An arginine on a loop, just beyond the edge of a β-strand, was the most distinctive residue of this site on the LPS-assembly lipoprotein LptE from Neisseriaceae. All structures and binding effects described here were computed, and none is an experimental finding.

Target sequence: MNKILMTAAVLLLSACGFHLKGMGGTARTLPYPAWHIQNASVMQKALENALRRADGKPVSAAEAQMTLHIKNIETRQDIYTITRAALVNEYLLTLRVEAQAMRNGEPVGEPMTILVNRTMDYNDSEVLGKQEESETIWAEMRADAADQIVRRLTFLKAY

Starting minibinder: QNRDDIVRIRLRINRRLTRRQRRLVREYIEILRERPPDRRAIRRLRRRMGRENLEILGEVEIVP

Here is the predicted structure of the unmutated complex.
């Protein structure tokens, strides 16, 4: 009987831990929640979504004290592995994002360089399927990079 | 058919290799298997690969 109660208590504690993860209770909060995202190009939607997941808000330039300036976005696709016949087996996809947090035109904190890598299996007979898979992987990589950027914004000391 | 013969060879190319490029890459992999290494032949082949727009990034490894 007591062991059943202890098991139930542990499960309830796990549920609280799940709630904290879902509410961001173990994650740092943004010291400034409202951000204008500048020059983000293909990263715009991923950054907006990452801000909202961190309980932040993307806002217009007129409404914002804080600007997230995206300095550079680089993508690369290189051959990573081949078969013994020198046919492509895998590509290496690389996303590099350079960003700077700004307040009133002045840099706040260190410049950010985010690097995300993924491999993509490739077979010449599956070209159409690889196009769709590639787009999905790039979207995941952009979301990953955006989350890393927003995580770094949680460490800003913006006195 | 043995599909365990995978080579890790990072190339700065974002598309399929041409027939000529594939022949050069295969030749390069074979010369890398020689023991002791023929360093002069390796350098010569690397130059030929460069003329065919085959830039190797990092080390080459045969993955079992």
């Amino acid at each position: 009987m007591n062991k059943i109660l202890m098991t139930a208590a542990v499960l309830l504690l796990s549920a609280c831990g799940f709630h904290l993860k879902g509410m961001g209770g173990t994650a740092r909060t943004l010291p400034y929640p409202a951000w204008h995202i500048q020059n983000a190009s293909v990263m715009q939607k991923a950054l907006e979504n990452a801000l909202r997941r961190a309980d932040g808000k993307p806002v217009s330039a007129a409404e914002a004290q804080m600007t997230l300036h995206i300095k550079n976005i680089e993508t690369r696709q290189d051959i990573y592995t081949i078969t013994r016949a020198a046919l492509v087996n895998e590509y290496l996809l690389t996303l590099r994002v350079e960003a700077q947090a700004m307040r009133n035109g002045e840099p706040v904190g260190e410049p950010m360089t985010i690097l995300v890598n993924r491999t993509m299996d490739y077979n010449d007979s599956e070209v159409l399927g690889k196009q769709e898979e590639s787009e999905t992987i790039w979207a995941e990589m952009r979301a990953d990079a955006a989350d890393q950027i927003v995580r770094r914004l949680t460490f800003l000391k913006a006195y | 058919q043995n599909r365990d013969d995978i080579v890790r060879i990072r190339l700065r190319i974002n598309r399929r290799l041409t027939r000529r490029q594939r022949r050069l890459v295969r030749e390069y992999i074979e010369i890398l298997r020689e023991r002791p290494p023929d360093r002069r032949a390796i350098r010569r082949l690397r130059r030929r690969m460069g003329r065919e727009n085959l830039e190797i990034l990092g080390e080459v490894e045969i993955v079992p």

The binder had 64 residues, so all higher numbers refer to the target. Binder residues 5 to 13 ran alongside target residues Ile79 to Arg84, the loop arginine, joined by backbone hydrogen bonds, while the binder's first helix rested against Ala85 to Leu87. Each design was made from, and compared with, the best so far, called the parent sequence.

## Design 1: V7T, I9K, R16V

Val7 and Ile9 had both lain against target Ile82, while Arg16 had hydrogen-bonded to Tyr122 and formed a salt bridge with Asp124. The substitutions brought a large predicted loss. No reliable binding geometry emerged, but polar side chains probably suited the hydrophobic Ile82 poorly, and valine could not supply arginine's polar interactions.

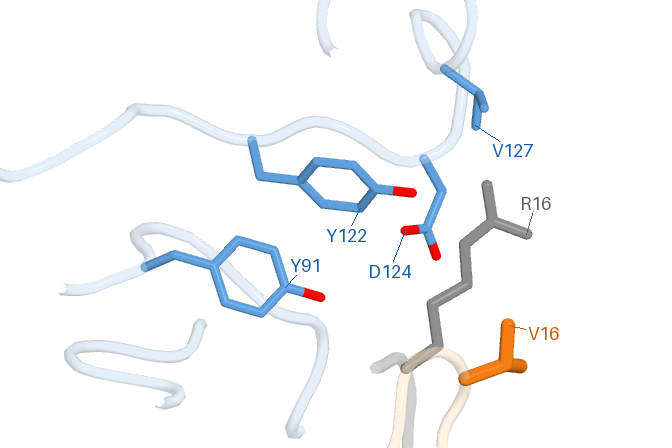
R16V overlaid on the parent's pose near Tyr122 and Asp124, with the old side chain gray, the new one orange and target residues blue. Only one of the repeated predictions is pictured each time, with dashes for its possible hydrogen bonds; the discussion ignores those that don't recur across predictions.

## Design 2: D5Y, I6T, R16Y

Asp5 had formed a salt bridge with target Arg84, Ile6 had touched Thr81, Thr83 and Asn89, and Arg16 had engaged Tyr122 and Asp124. Predicted affinity fell. The binder's placement became uncertain, perhaps because neutral tyrosines could not maintain the charge pairs.

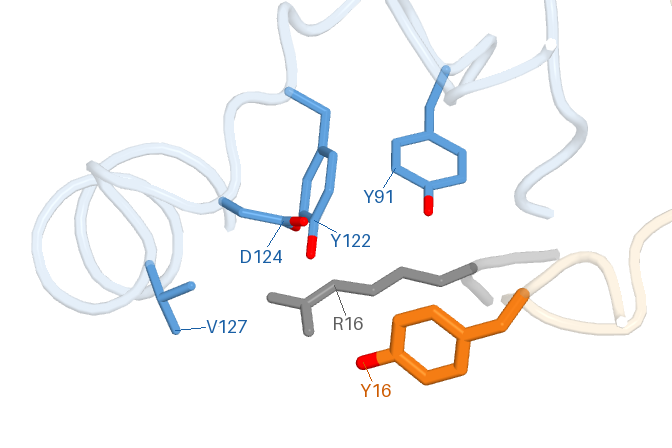
R16Y near target Tyr91, Tyr122 and Asp124.

## Design 3: L11M, R15A, L57A

Leu11 had met target Ile79 through both packing and a backbone hydrogen bond. Arg15 had only grazed Ile79 and Tyr91, as Leu57 had Arg76 and Asp78. Predicted affinity was much lower. The complex could not be modelled reliably, and the old contacts did not explain so large an effect.

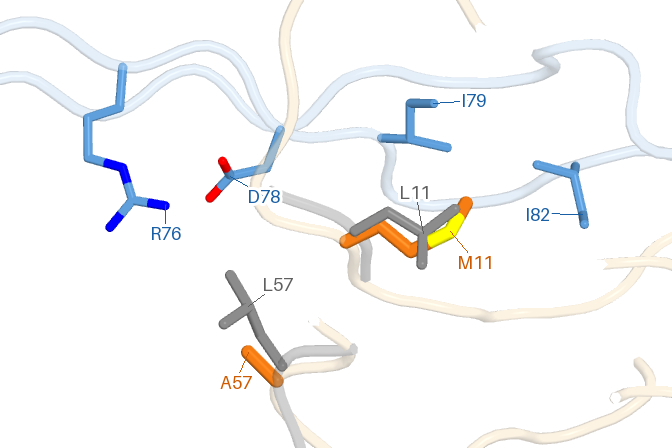
L11M and L57A near target Arg76, Asp78 and Ile79.

## Design 4: R16D, L17Y

Arg16 had reached target Tyr122 and Asp124, and Leu17 had rested on Ile79. The pair was predicted to be harmful. Tyr17 kept Ile79, touched Ala86 and Val88, and hydrogen-bonded to the Ala86 backbone. However, Asp16 found no lasting partner, possibly repelled by Asp124, and binder Ile13 lost its backbone bond to Ile79.

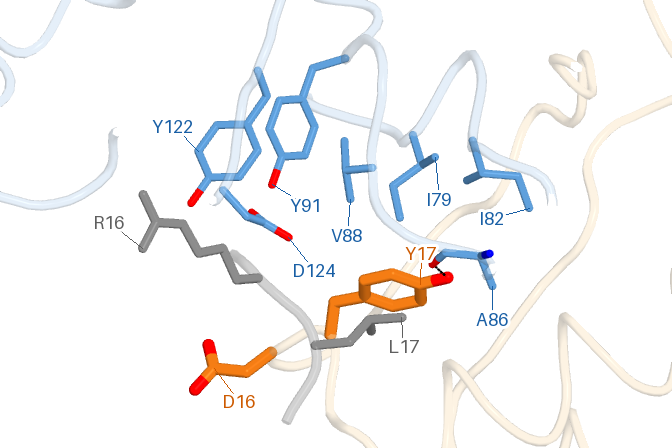
L17Y and R16D with target Ile79, Ala86, Val88 and Asp124.

## Design 5: R22I, R26S

On the helix, Arg22 had leaned on target Ala86 and Leu87, and Arg26 had hydrogen-bonded to the Ala85 backbone. Predicted affinity fell sharply. The model gave no dependable arrangement; the shorter side chains may have failed to reach the target loop.

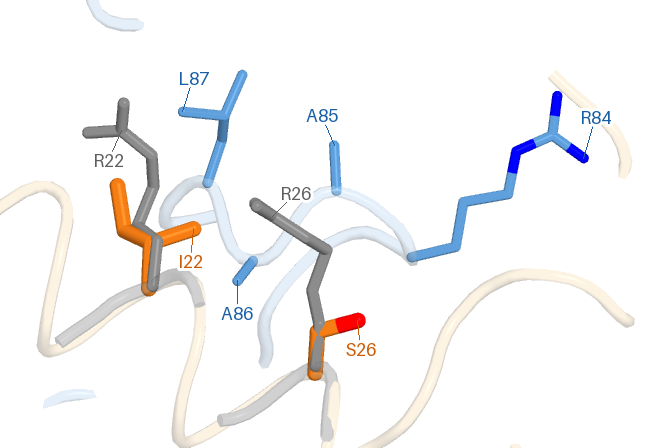
R22I and R26S overlaid on the parent's pose beside target Ala85, Ala86 and Leu87.

## Design 6: D5K, L11R

Asp5 had paired with target Arg84, and Leu11 with Ile79. A large predicted loss followed, and the binder could not be placed with confidence. Lysine probably repelled Arg84, while arginine would have brought a charge beside the nonpolar Ile79.

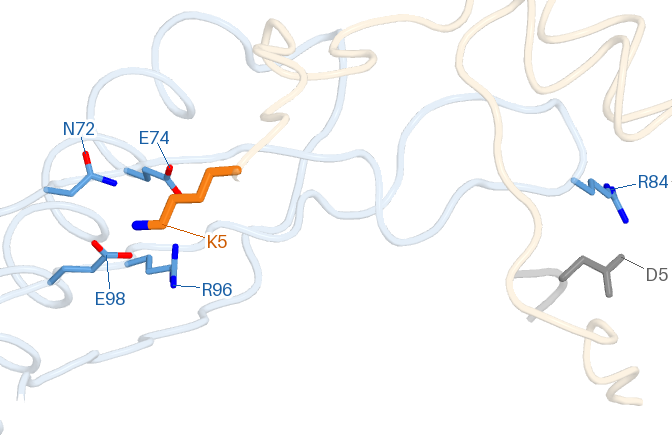
D5K overlaid on the parent's pose, with target Arg84 among the residues shown.

## Design 7: R3D, R33Y

Neither Arg3, in the N-terminal loop, nor Arg33, on the helix, had made a lasting target contact. Predicted affinity rose, and this became the parent sequence. Asp3 formed backbone hydrogen bonds with Arg84 and Ala85, while Tyr33 and binder Ile29 settled against Arg84. Removing positive charge near that arginine plausibly helped, although neither substitution was tested alone.

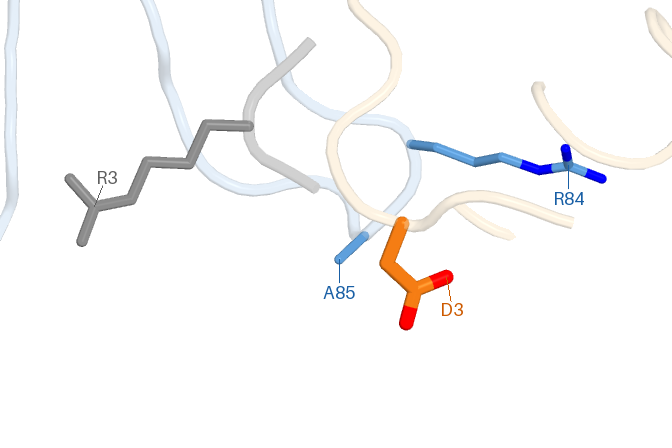
R3D beside target Arg84 and Ala85, with the old binder overlaid on the new pose.

## Design 8: V25F, I29D

Along the helix, Val25 had touched target Ala86, and Ile29 had touched Ile82 and Arg84. These substitutions were predicted to be very harmful. No trustworthy complex emerged. Phenylalanine may have been too bulky, and aspartate a poor replacement for nonpolar packing, even near an arginine.

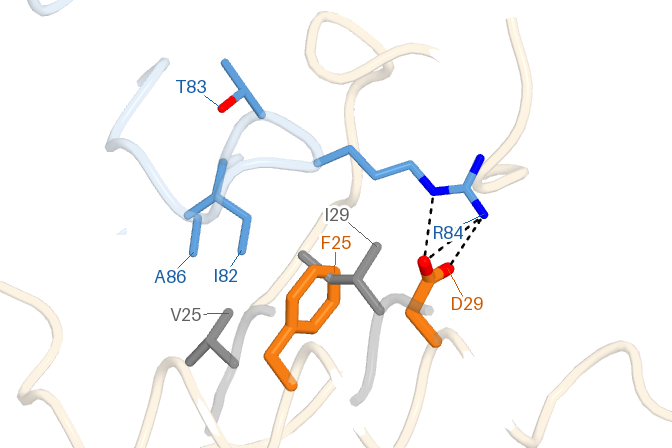
V25F and I29D near target Ile82, Arg84 and Ala86.

## Design 9: R26A, Y33E

Arg26 by now only brushed target residues 84 to 86, whereas Tyr33 lay against Arg84. Predicted affinity was essentially unchanged, and the parent sequence was kept. Ala26 remained peripheral. Glu33 formed a salt bridge with Arg84, but binder Glu30 lost its own and Ile29 lost its packing there, suggesting an even exchange.

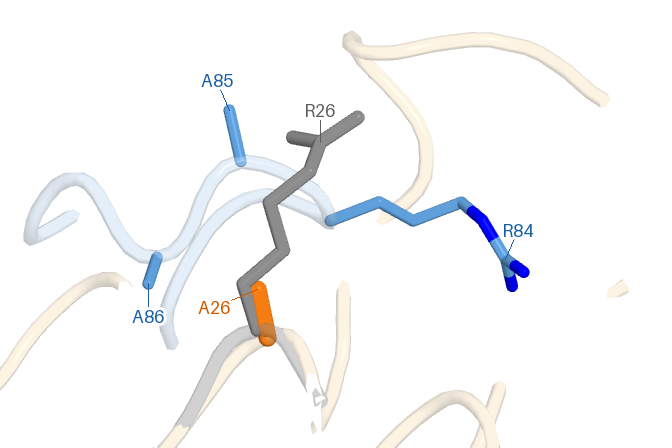
R26A beside target Arg84, Ala85 and Ala86.

## Design 10: I9L, R10P

Ile9 had bonded to the target Tyr80 backbone and touched Ile82. Arg10 had contacted Leu92 and paired with Asp78, but sat near the positive Arg76. The result was a predicted gain, and both substitutions were carried forward. Leu9 preserved the old contacts, and Pro10 nestled against Tyr80. Proline may have stiffened the loop and relieved repulsion, though its share could not be separated from leucine's.

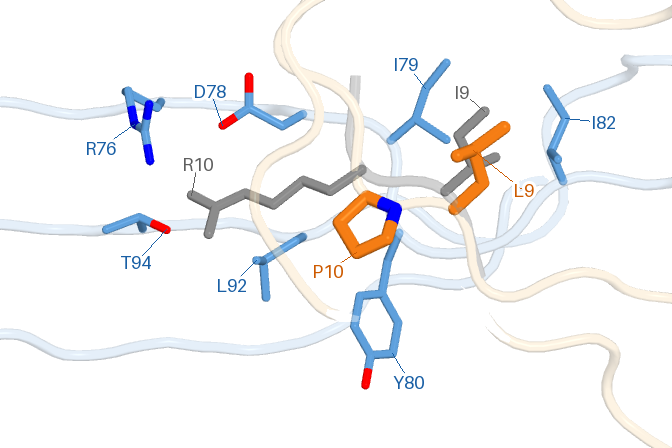
I9L and R10P with target Arg76, Asp78, Tyr80 and Ile82.

## Design 11: N2D, E30Q, Y33G

All three positions had faced target Arg84: Asn2 glancingly, Glu30 through a salt bridge and Tyr33 through packing. Predicted affinity was lower. Asp2 stayed marginal, and neither Gln30 nor Gly33 held the target. Unlike in design 9, no new salt bridge replaced the lost one, which probably mattered.

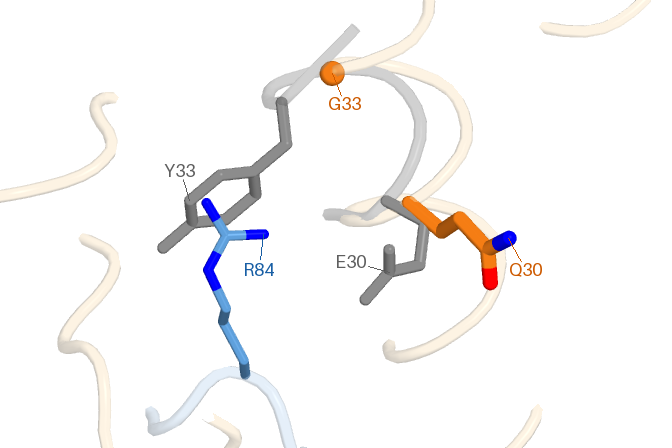
E30Q and Y33G near target Arg84.

## Design 12: Q1N, D5E, N14S

Gln1 had touched target Arg84, Asp5 had paired with it, and Asn14 no longer had a steady partner. Together the substitutions were predicted to be helpful, and they entered the parent sequence. Asn1 let go, Glu5 kept aspartate's interactions, and the Ser14 backbone hydrogen-bonded to Gln77. Nearby, binder Ile13 traded its bond to Asp78 for one to Ile79, and Arg15 gained one to Tyr91. A better-seated binder loop was one possible explanation.

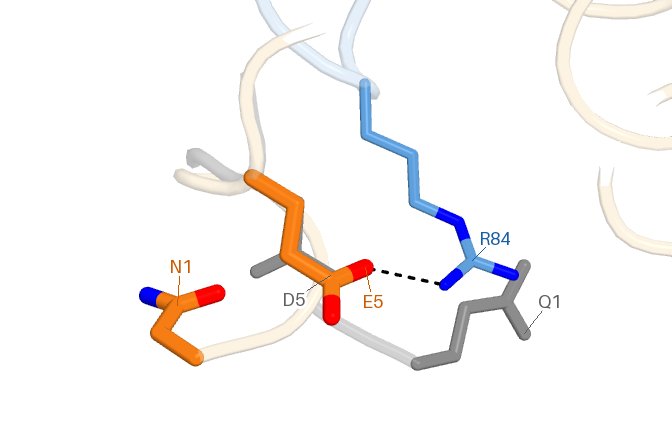
D5E and Q1N near target Arg84.

## Design 13: V25L, I29W, Y33Q

Val25 had rested on target Ala86, and Ile29 and Tyr33 on Arg84. Predicted affinity fell steeply, leaving the binding geometry unresolved. Larger side chains may have crowded the helix against the target loop, while glutamine removed an aromatic surface.

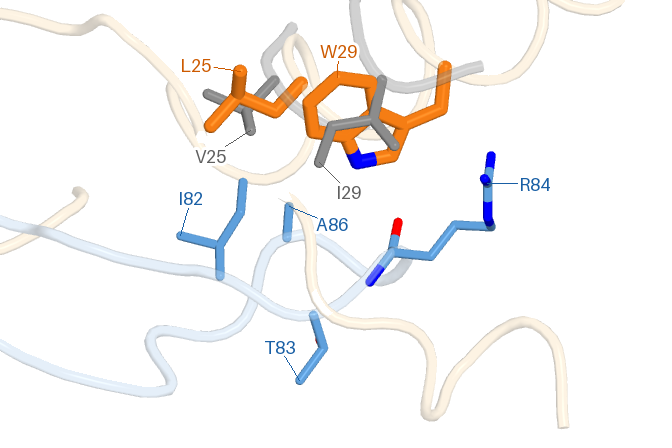
I29W and V25L near target Ile82, Arg84 and Ala86.

## Design 14: E5W, R12D

Glu5 had formed a salt bridge with target Arg84, while Arg12 had sat near the like-charged Arg76. The predicted loss was large, and no convincing placement was found. Any relief of repulsion at position 12 was perhaps outweighed by losing the acid at position 5.

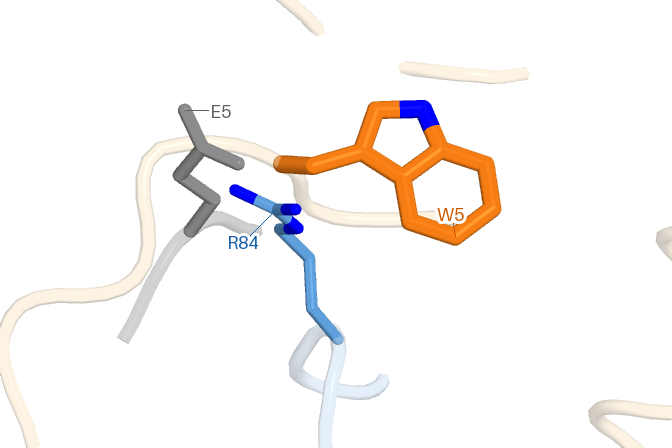
E5W beside target Arg84.

## Design 15: L9I, S14Y, L57E

Leu9 had contacted target Tyr80 and Ile82, Ser14 had bonded to Gln77, and Leu57 had lain against Asp78. Predicted affinity was far lower, with no reliable model of the complex. Since earlier parent sequences had accommodated Ile9, likelier causes were bulk at position 14 or repulsion between Glu57 and Asp78.

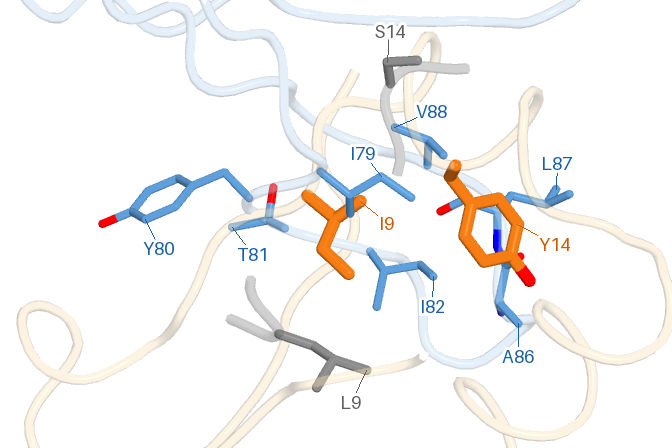
L9I and S14Y overlaid on the parent's pose, with target Ile79, Tyr80 and Ile82.

## Design 16: P10R, R15G, V25I

Pro10 had touched target Tyr80, the Arg15 backbone had bonded to Tyr91, and Val25 had met Ala86. The combination was predicted to be strongly harmful. Arg10 still touched Tyr80 and Ile25 added Ile82, but Gly15 disengaged, and Ile13 and Ser14 lost their backbone bonds to the target. Removing proline while adding glycine may have made the loop too flexible.

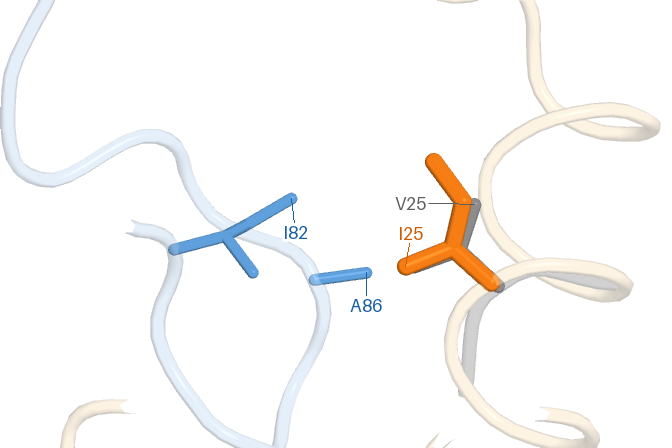
V25I beside target Ile82 and Ala86.

## What the predictions favored

Design 12 was the best overall, with much higher predicted affinity than the start. It carried Q1N, R3D, D5E, I9L, R10P, N14S and R33Y.

Its sequence: NNDDEIVRLPLRISRRLTRRQRRLVREYIEILYERPPDRRAIRRLRRRMGRENLEILGEVEIVP

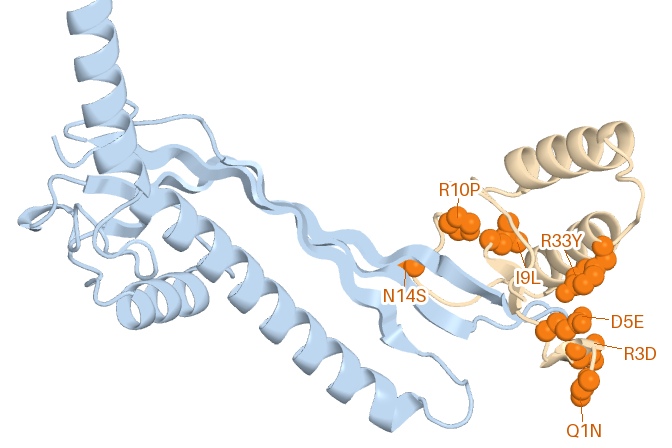
The whole final complex, with the target pale blue, the binder pale orange and side chains that differ from the start as orange spheres.

Because substitutions always came in groups, preferences at single positions remained inferences. The predictions favored surrounding target Arg84 with acids at binder positions 5 and 30 and packing from Ile29 and Tyr33, with aspartate nearby at position 3. Along the target strand, they favored backbone pairing supported by nonpolar residues at positions 6, 7, 9, 11, 13 and 17, proline at 10 against Tyr80, and a small residue at 14. Against Ala86, they favored the compact Val25 and the long Arg22.

The changes to avoid, according to the models, were losing the acid at position 5, adding positive charge near Arg84 or negative charge near Asp78 and Asp124, burying charges against Ile79 or Ile82, enlarging positions 25 and 29, and loosening the loop that followed the target strand.